# Reshaping a nanobody against a glutamate synthase domain

The surface this nanobody covers is mostly helical, with a strand and loops alongside, and it mixes nonpolar side chains with charged ones. It belongs to a glutamate synthase central-N domain-containing protein from Rhabditida.

Target sequence: MMLSYLQVLKRTTYKGWRTKVIDIVYPTQHDSKGLVPALDRICSEACAAALDGYQVIVLSDRRVCRQLVAISPLLALGAVHQCLLKQQLRMKVAFSMIIYG

Starting nanobody: QVQLQESGGGLVQAGGSLRLSCAASGNTSSIYSMGWYRQAPGKEREFVAGIRKERTVYADSVKGRFTISRDNAKNTVYLQMNSLKPEDTAVYYCAASLKGSDDRYWGQGTQVTVSS

The two are predicted to dock like this:
Amino acid sequence: MMLSYLQVLKRTTYKGWRTKVIDIVYPTQHDSKGLVPALDRICSEACAAALDGYQVIVLSDRRVCRQLVAISPLLALGAVHQCLLKQQLRMKVAFSMIIYG
Amino acid sequence: QVQLQESGGGLVQAGGSLRLSCAASGNTSSIYSMGWYRQAPGKEREFVAGIRKERTVYADSVKGRFTISRDNAKNTVYLQMNSLKPEDTAVYYCAASLKGSDDRYWGQGTQVTVSS
């Protein structure tokens, strides 16, 4: 799955496709109460990006730090996939994941 | 250059309604899509609703209560906000996405305050 997404991203960036990076992080202080609102934000940003004509959505945890905790990449991907399906926008975008250590 | 001017914000009681307007001027032919975002104190700016041609998209938190619409002749986008809740209190920003650009243009914002 992850390798396939990376291969798709490389091909799409070659053609000059527009890519939207969505950070899959939320404030550490929100703890468990921050997860659902963060998923809602990520889904809304994905829908906005698809509406705005982006062809590739990259879910990124690169901003993880002491103050920001990452959502499980698999959970974030599943949520965004389902949200885009509900809005009938799923076929307009491809996904990629960028995981930083 | 595109300029966006919001209007229609104010104070309203919970359960009430407000209609926000965003007039676009300047190089409006370059606009691809328009939408509304909001930012409550201490929170990040979040997407509320967007419109492109006849397609509309809503954040789950406002779906069924808010309606975005557009008057192409006036280059104006509206946000009808019904059944307002205190959680809707925020500065509401109009946004425009331009053709072929990652830049998003923002209005100055209009305050919406919903009292319980």
């Amino acid at each position: 799955m992850m390798l396939s997404y990376l291969q798709v991203l490389k091909r799409t960036t070659y053609k000059g496709w527009r890519t939207k990076v969505i950070d899959i992080v939320y404030p550490t202080q929100h703890d468990s109460k921050g997860l659902v609102p963060a998923l809602d934000r990520i889904c809304s940003e994905a829908c906005a990006a698809a509406l705005d004509g982006y062809q590739v959505i990259v879910l990124s945890d690169r901003r993880v730090c002491r103050q920001l905790v990452a959502i499980s990449p698999l959970l974030a991907l599943g949520a965004v996939h389902q949200c885009l399906l509900k809005q009938q926008l799923r076929m307009k975008v491809a996904f990629s994941m960028i995981i930083y250590g | 250059q595109v300029q966006l001017q919001e209007s229609g914000g104010g104070l309203v009681q919970a359960g009430g309604s407000l209609r926000l307007s965003c007039a676009a001027s300047g190089n409006t032919s370059s606009i691809y899509s328009m939408g509304w975002y909001r930012q409550a104190p201490g929170k990040e700016r979040e997407f509320v609703a967007g419109i492109r041609k006849e397609r509309t998209v809503y954040a789950d938190s406002v779906k069924g209560r808010f309606t975005i619409s557009r008057d192409n002749a006036k280059n104006t986008v509206y946000l009808q906000m019904n059944s307002l809740k205190p959680e809707d209190t925020a500065v509401y920003y109009c946004a425009a996405s331009l053709k072929g650009s990652d830049d998003r243009y923002w209005g100055q914002g209009t305050q919406v305050t919903v009292s319980s």

Residues are numbered sequentially along each chain, not by an antibody scheme. All structures and binding effects here are computed rather than measured.

At the start, the binder's CDR1 meets target D52 and G53, its CDR2 lies over target C47, L51, Q87 and L89, and its CDR3 reaches target R18 and D52. Each mutant is built on the best design so far and compared with it.

## 1. V57→S

What is the predicted binding consequence of V57→S? Greatly reduced binding, with no reliable pose. In CDR2, valine rests against target C47 and L51. Serine's hydroxyl probably suits this nonpolar patch poorly, though its contacts cannot be established.

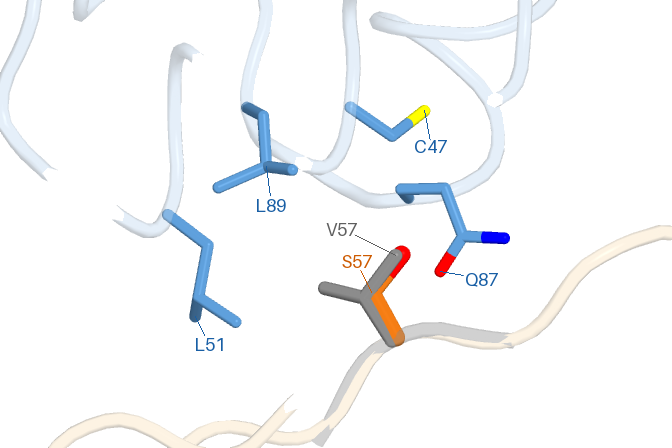
V57→S is laid onto the earlier pose by target C47, L51, Q87 and L89, with the old side chain gray, the new one orange and target residues blue. Each close-up shows one of several predicted models, with close polar atoms joined by dashes; the text goes by what most predictions agree on, which may be fewer bonds.

## 2. Y58→W

Is Y58→W expected to raise or lower affinity? It is expected to raise it. Both CDR2 aromatics hydrogen-bond to target Q87 through their backbone. With tryptophan, binder V57 also reaches target L89, and binder D60 no longer sits near the like-charged target D40, so the benefit may be indirect. W58 is carried forward.

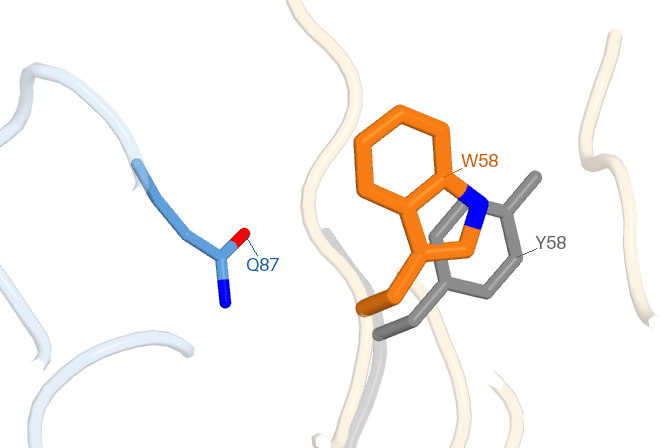
Y58→W appears beside target Q87.

## 3. I51→V

How does I51→V affect predicted binding? Negatively. Either CDR2 side chain only grazes target L51, so the contacts do not explain the decline. I51 stays.

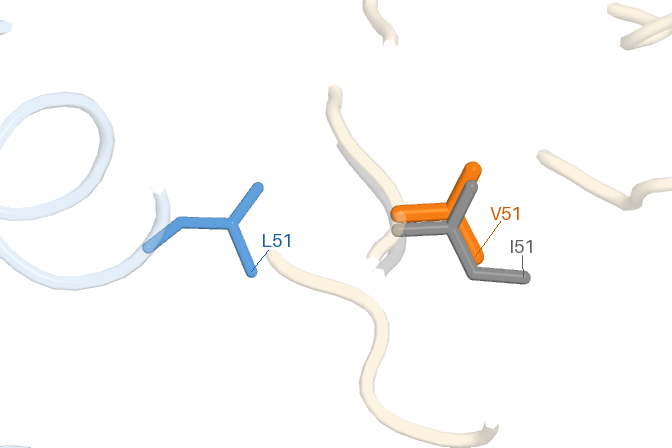
I51→V is shown near target L51.

## 4. S33→K

How does S33→K look for binding? Very poor: predicted binding deteriorates sharply, and no trustworthy pose emerges. The CDR1 serine hydrogen-bonds to target D52. Lysine could pair with an aspartate in principle, but may be too long for this spot.

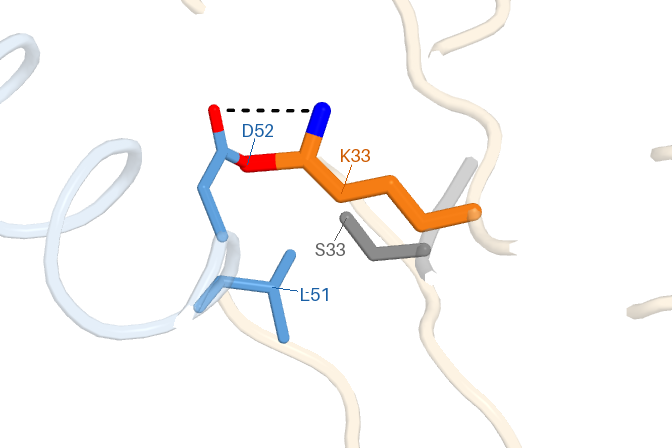
S33→K is shown with target L51 and D52.

## 5. E54→K and R55→Q

With E54→K and R55→Q in the binder, would the complex be more or less stable? More stable, by prediction. CDR2 position 54 makes no lasting target contact either way. At 55, glutamine keeps arginine's packing against target L51 and L89, but loses its contact with target K92 and its hydrogen bonds to the backbone of target Q87 and Q88. Binder D60 also returns to the vicinity of target D40.

Removing a positive charge beside target K92 may outweigh these costs, although neither substitution is tested alone. Both are carried forward.

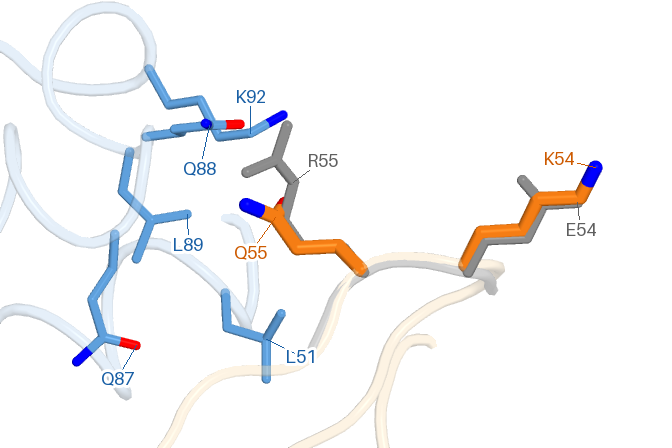
R55→Q and E54→K appear with target L51, Q87, Q88, L89 and K92.

## 6. S97→G and S101→I

Is predicted binding stronger or weaker with S97→G and S101→I? Much weaker. In CDR3, glycine gives up serine's packing against target D52. Isoleucine preserves the backbone hydrogen bond to target R18, and binder D102 adds one to target Y54. Lost packing or a floppier loop could be responsible, but the substitutions cannot be judged separately.

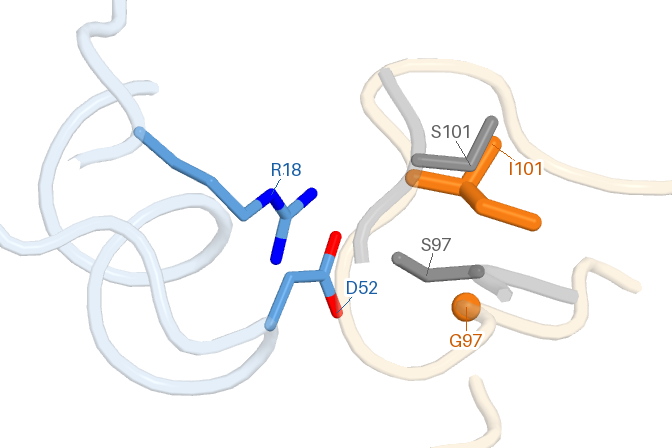
S97→G and S101→I are shown with target R18 and D52.

## 7. A59→Y and S101→Q

What do A59→Y and S101→Q do to predicted binding? They reduce it. In CDR2, alanine merely brushes target S44, whereas tyrosine lies against target D40, C43, S44 and C83 and hydrogen-bonds to the D40 backbone. In CDR3, glutamine retains the backbone bond to target R18.

The pose shifts, adding a salt bridge between binder E44 and target R41 but separating binder Q55 from target L51. New contacts may not compensate for displacing the binder.

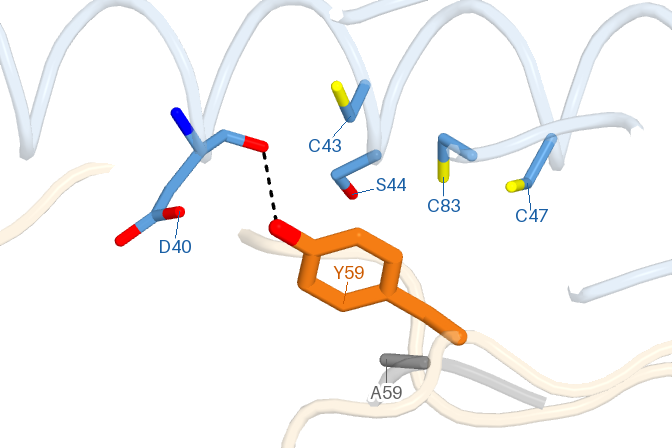
A59→Y appears by target D40, C43, S44, C47 and C83, with the old binder laid onto the new pose.

## 8. G50→S and R52→T

Should G50→S and R52→T enhance or reduce affinity? They are expected to reduce it greatly, and the pose becomes uncertain. In CDR2, G50 skims target L51 while R52 packs against it. Serine may crowd the space glycine leaves, or threonine may be too short to replace arginine's hydrocarbon stem.

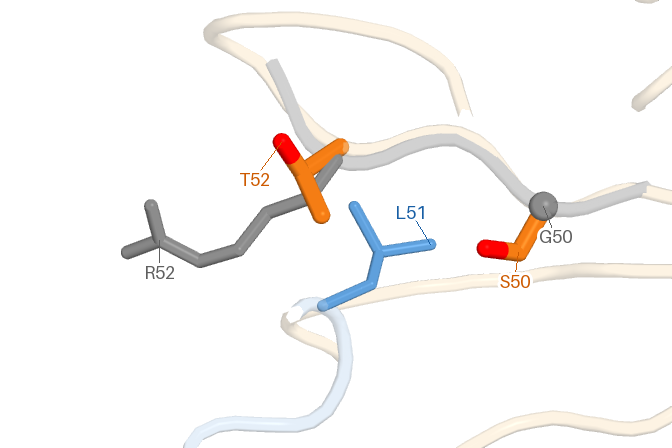
G50→S and R52→T are laid onto the earlier pose beside target L51.

## 9. S33→D

How is binding affected by S33→D? Very negatively in the prediction, which finds no dependable pose. CDR1 trades the hydroxyl that bonds to target D52 for a carboxylate, which would probably repel it.

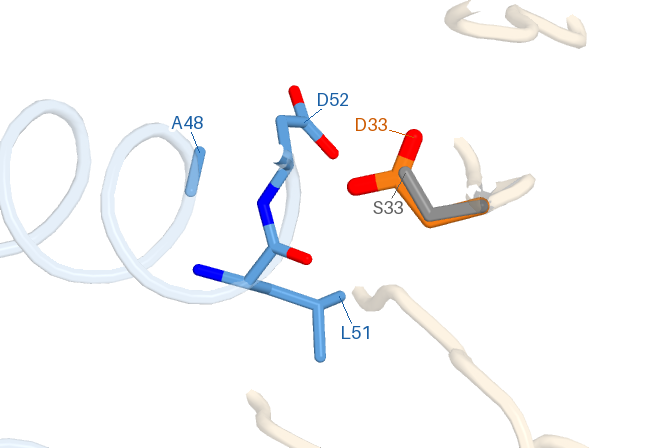
S33→D is laid onto the earlier pose near target A48, L51 and D52.

## 10. S33→Y

What is the outlook for S33→Y? Predicted binding falls steeply. Tyrosine packs against target L51 and D52 but lacks serine's hydrogen bond to D52. Binder S97 loses its contact with target D52, S101 its bond to target R18, and D102 its bond to target Y54. Binder R104 also approaches the like-charged target R18. The bulky CDR1 ring seems to unsettle CDR3.

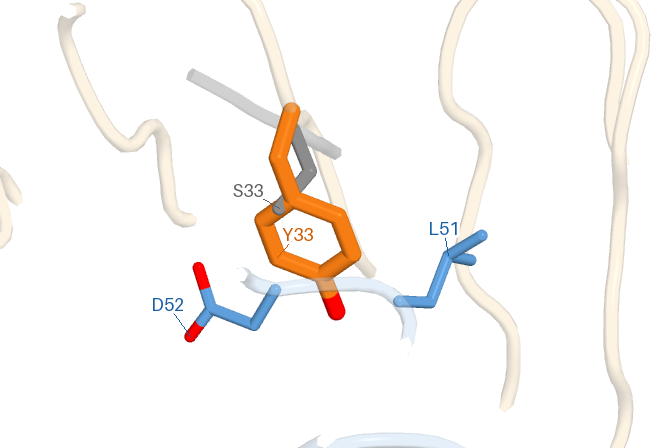
S33→Y sits beside target L51 and D52.

## 11. W58→I and S101→Y

Would W58→I and S101→Y make the complex more or less stable? Far less stable, as modelled. Both positions keep their backbone hydrogen bonds, CDR2's 58 to target Q87 and CDR3's 101 to target R18. However, binder V57 leaves target L89, and binder D102 leaves target Y54. Either side chain may influence how its neighbor is placed.

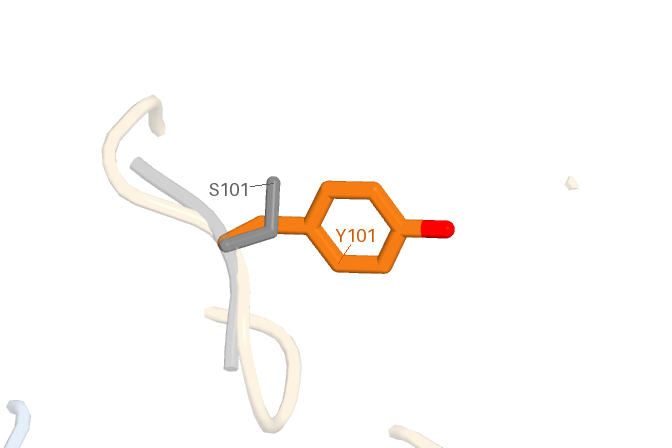
S101→Y is shown with no target residue close enough to draw.

## 12. S33→D and S97→A

Which word fits binding with S33→D and S97→A, stronger or weaker? Weaker, by a wide predicted margin, and without a credible pose. Both serines, in CDR1 and CDR3, contact target D52. S33→D alone has a similar outcome, so this mutant shows only that alanine at 97 does not rescue it.

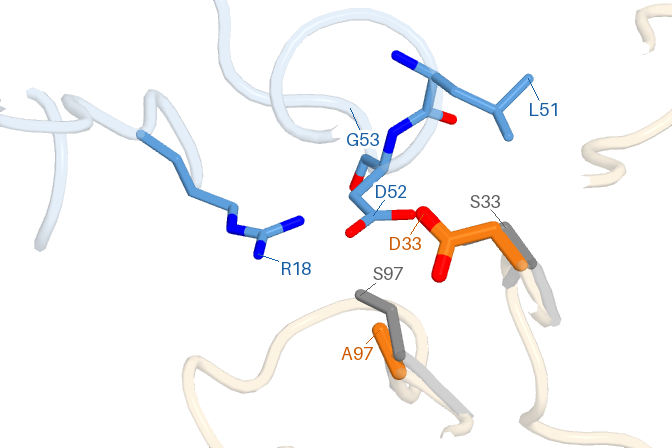
S33→D and S97→A are laid onto the earlier pose by target R18, L51, D52 and G53.

## 13. V57→A

What does V57→A mean for predicted binding? Enhanced binding. By now the CDR2 valine touches target C47, L51, Q87 and L89. Alanine keeps only C47 and L51, while binder Q55 gains packing against target K92. A smaller group may let the loop settle better and, unlike the serine tried in the starting design, alanine remains nonpolar. A57 is carried forward.

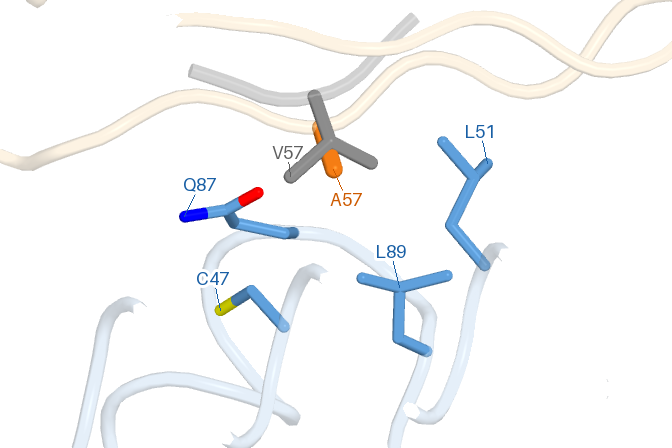
V57→A appears among target C47, L51, Q87 and L89.

## 14. D102→Y

Is D102→Y expected to help or hurt affinity? It is expected to hurt. The CDR3 aspartate forms a salt bridge with target R18, and both hydrogen-bonds to and packs against target Y54. Tyrosine instead lies against target T13 and bonds to its backbone, while binder A57 loses target C47. The new contacts apparently cannot replace the charge pair and its support.

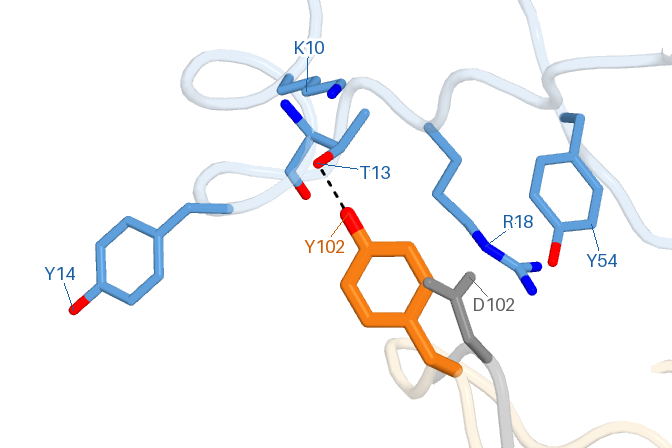
D102→Y is shown with target K10, T13, Y14, R18 and Y54.

## 15. R52→L and A57→P

How do R52→L and A57→P affect modelled binding? Very negatively. In CDR2, leucine keeps arginine's contact with target L51 and adds C47 and Q87. Proline touches target C47 and A48, where alanine touches C47 and L51. The binder adopts a different pose, so these contacts are not simple additions. Proline's rigid backbone may reshape the loop, but leucine could also be responsible.

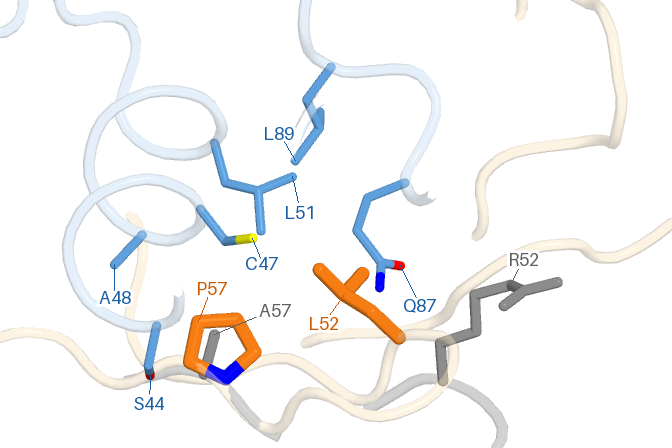
R52→L and A57→P appear by target C47, A48, L51 and Q87, with the old binder laid onto the new pose.

## 16. G50→L and I51→V

How do G50→L and I51→V look for binding? Very poor, according to the prediction. Both original CDR2 residues only brush target L51. Valine still does, while leucine packs against target A48. Binder Q55 exchanges a hydrogen bond to the backbone of target Q87 for one to target K92. I51→V alone costs less in an earlier design, which suggests that bulk at 50 adds to the penalty.

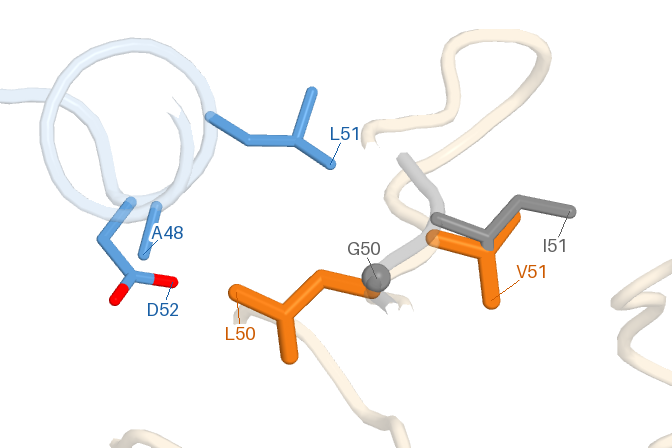
G50→L and I51→V are shown near target A48, L51 and D52.

## What this target wants from a binder

The best design overall is mutant 13, which carries E54→K, R55→Q, V57→A and Y58→W. It is predicted to bind far better than the start, with a confidently modelled interface.

Final nanobody: QVQLQESGGGLVQAGGSLRLSCAASGNTSSIYSMGWYRQAPGKEREFVAGIRKKQTAWADSVKGRFTISRDNAKNTVYLQMNSLKPEDTAVYYCAASLKGSDDRYWGQGTQVTVSS

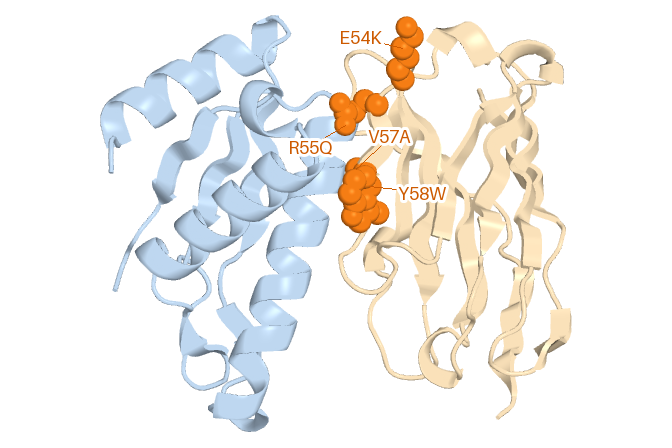
The final complex shows the target in pale blue, the binder in pale orange and the side chains that differ from the start as orange spheres.

Around target D52, the predictions favor small hydrogen-bonding side chains. Binder S33 and S97 both bond to it in the final design, alongside packing from Y32 and a salt bridge from R104. At 33, lysine, aspartate and tyrosine all fare much worse than serine.

Over target C47 and L51, they favor a small nonpolar residue at binder position 57, with R52 packing alongside and G50 and I51 retained. Nearby, they favor W58 against target Q87 and neutral Q55 beside target L89 and K92, the latter tested only together with K54. Framework F47 covers target S44 and A48, but is never varied.

At target R18 and Y54, they favor the acidic binder D102, with S101 supplying a backbone hydrogen bond.

The predictions argue against bulk or charge at 33, a polar serine at 57, and removing the acid at 102. They also discourage combinations that buy extra packing by moving the binder out of its pose.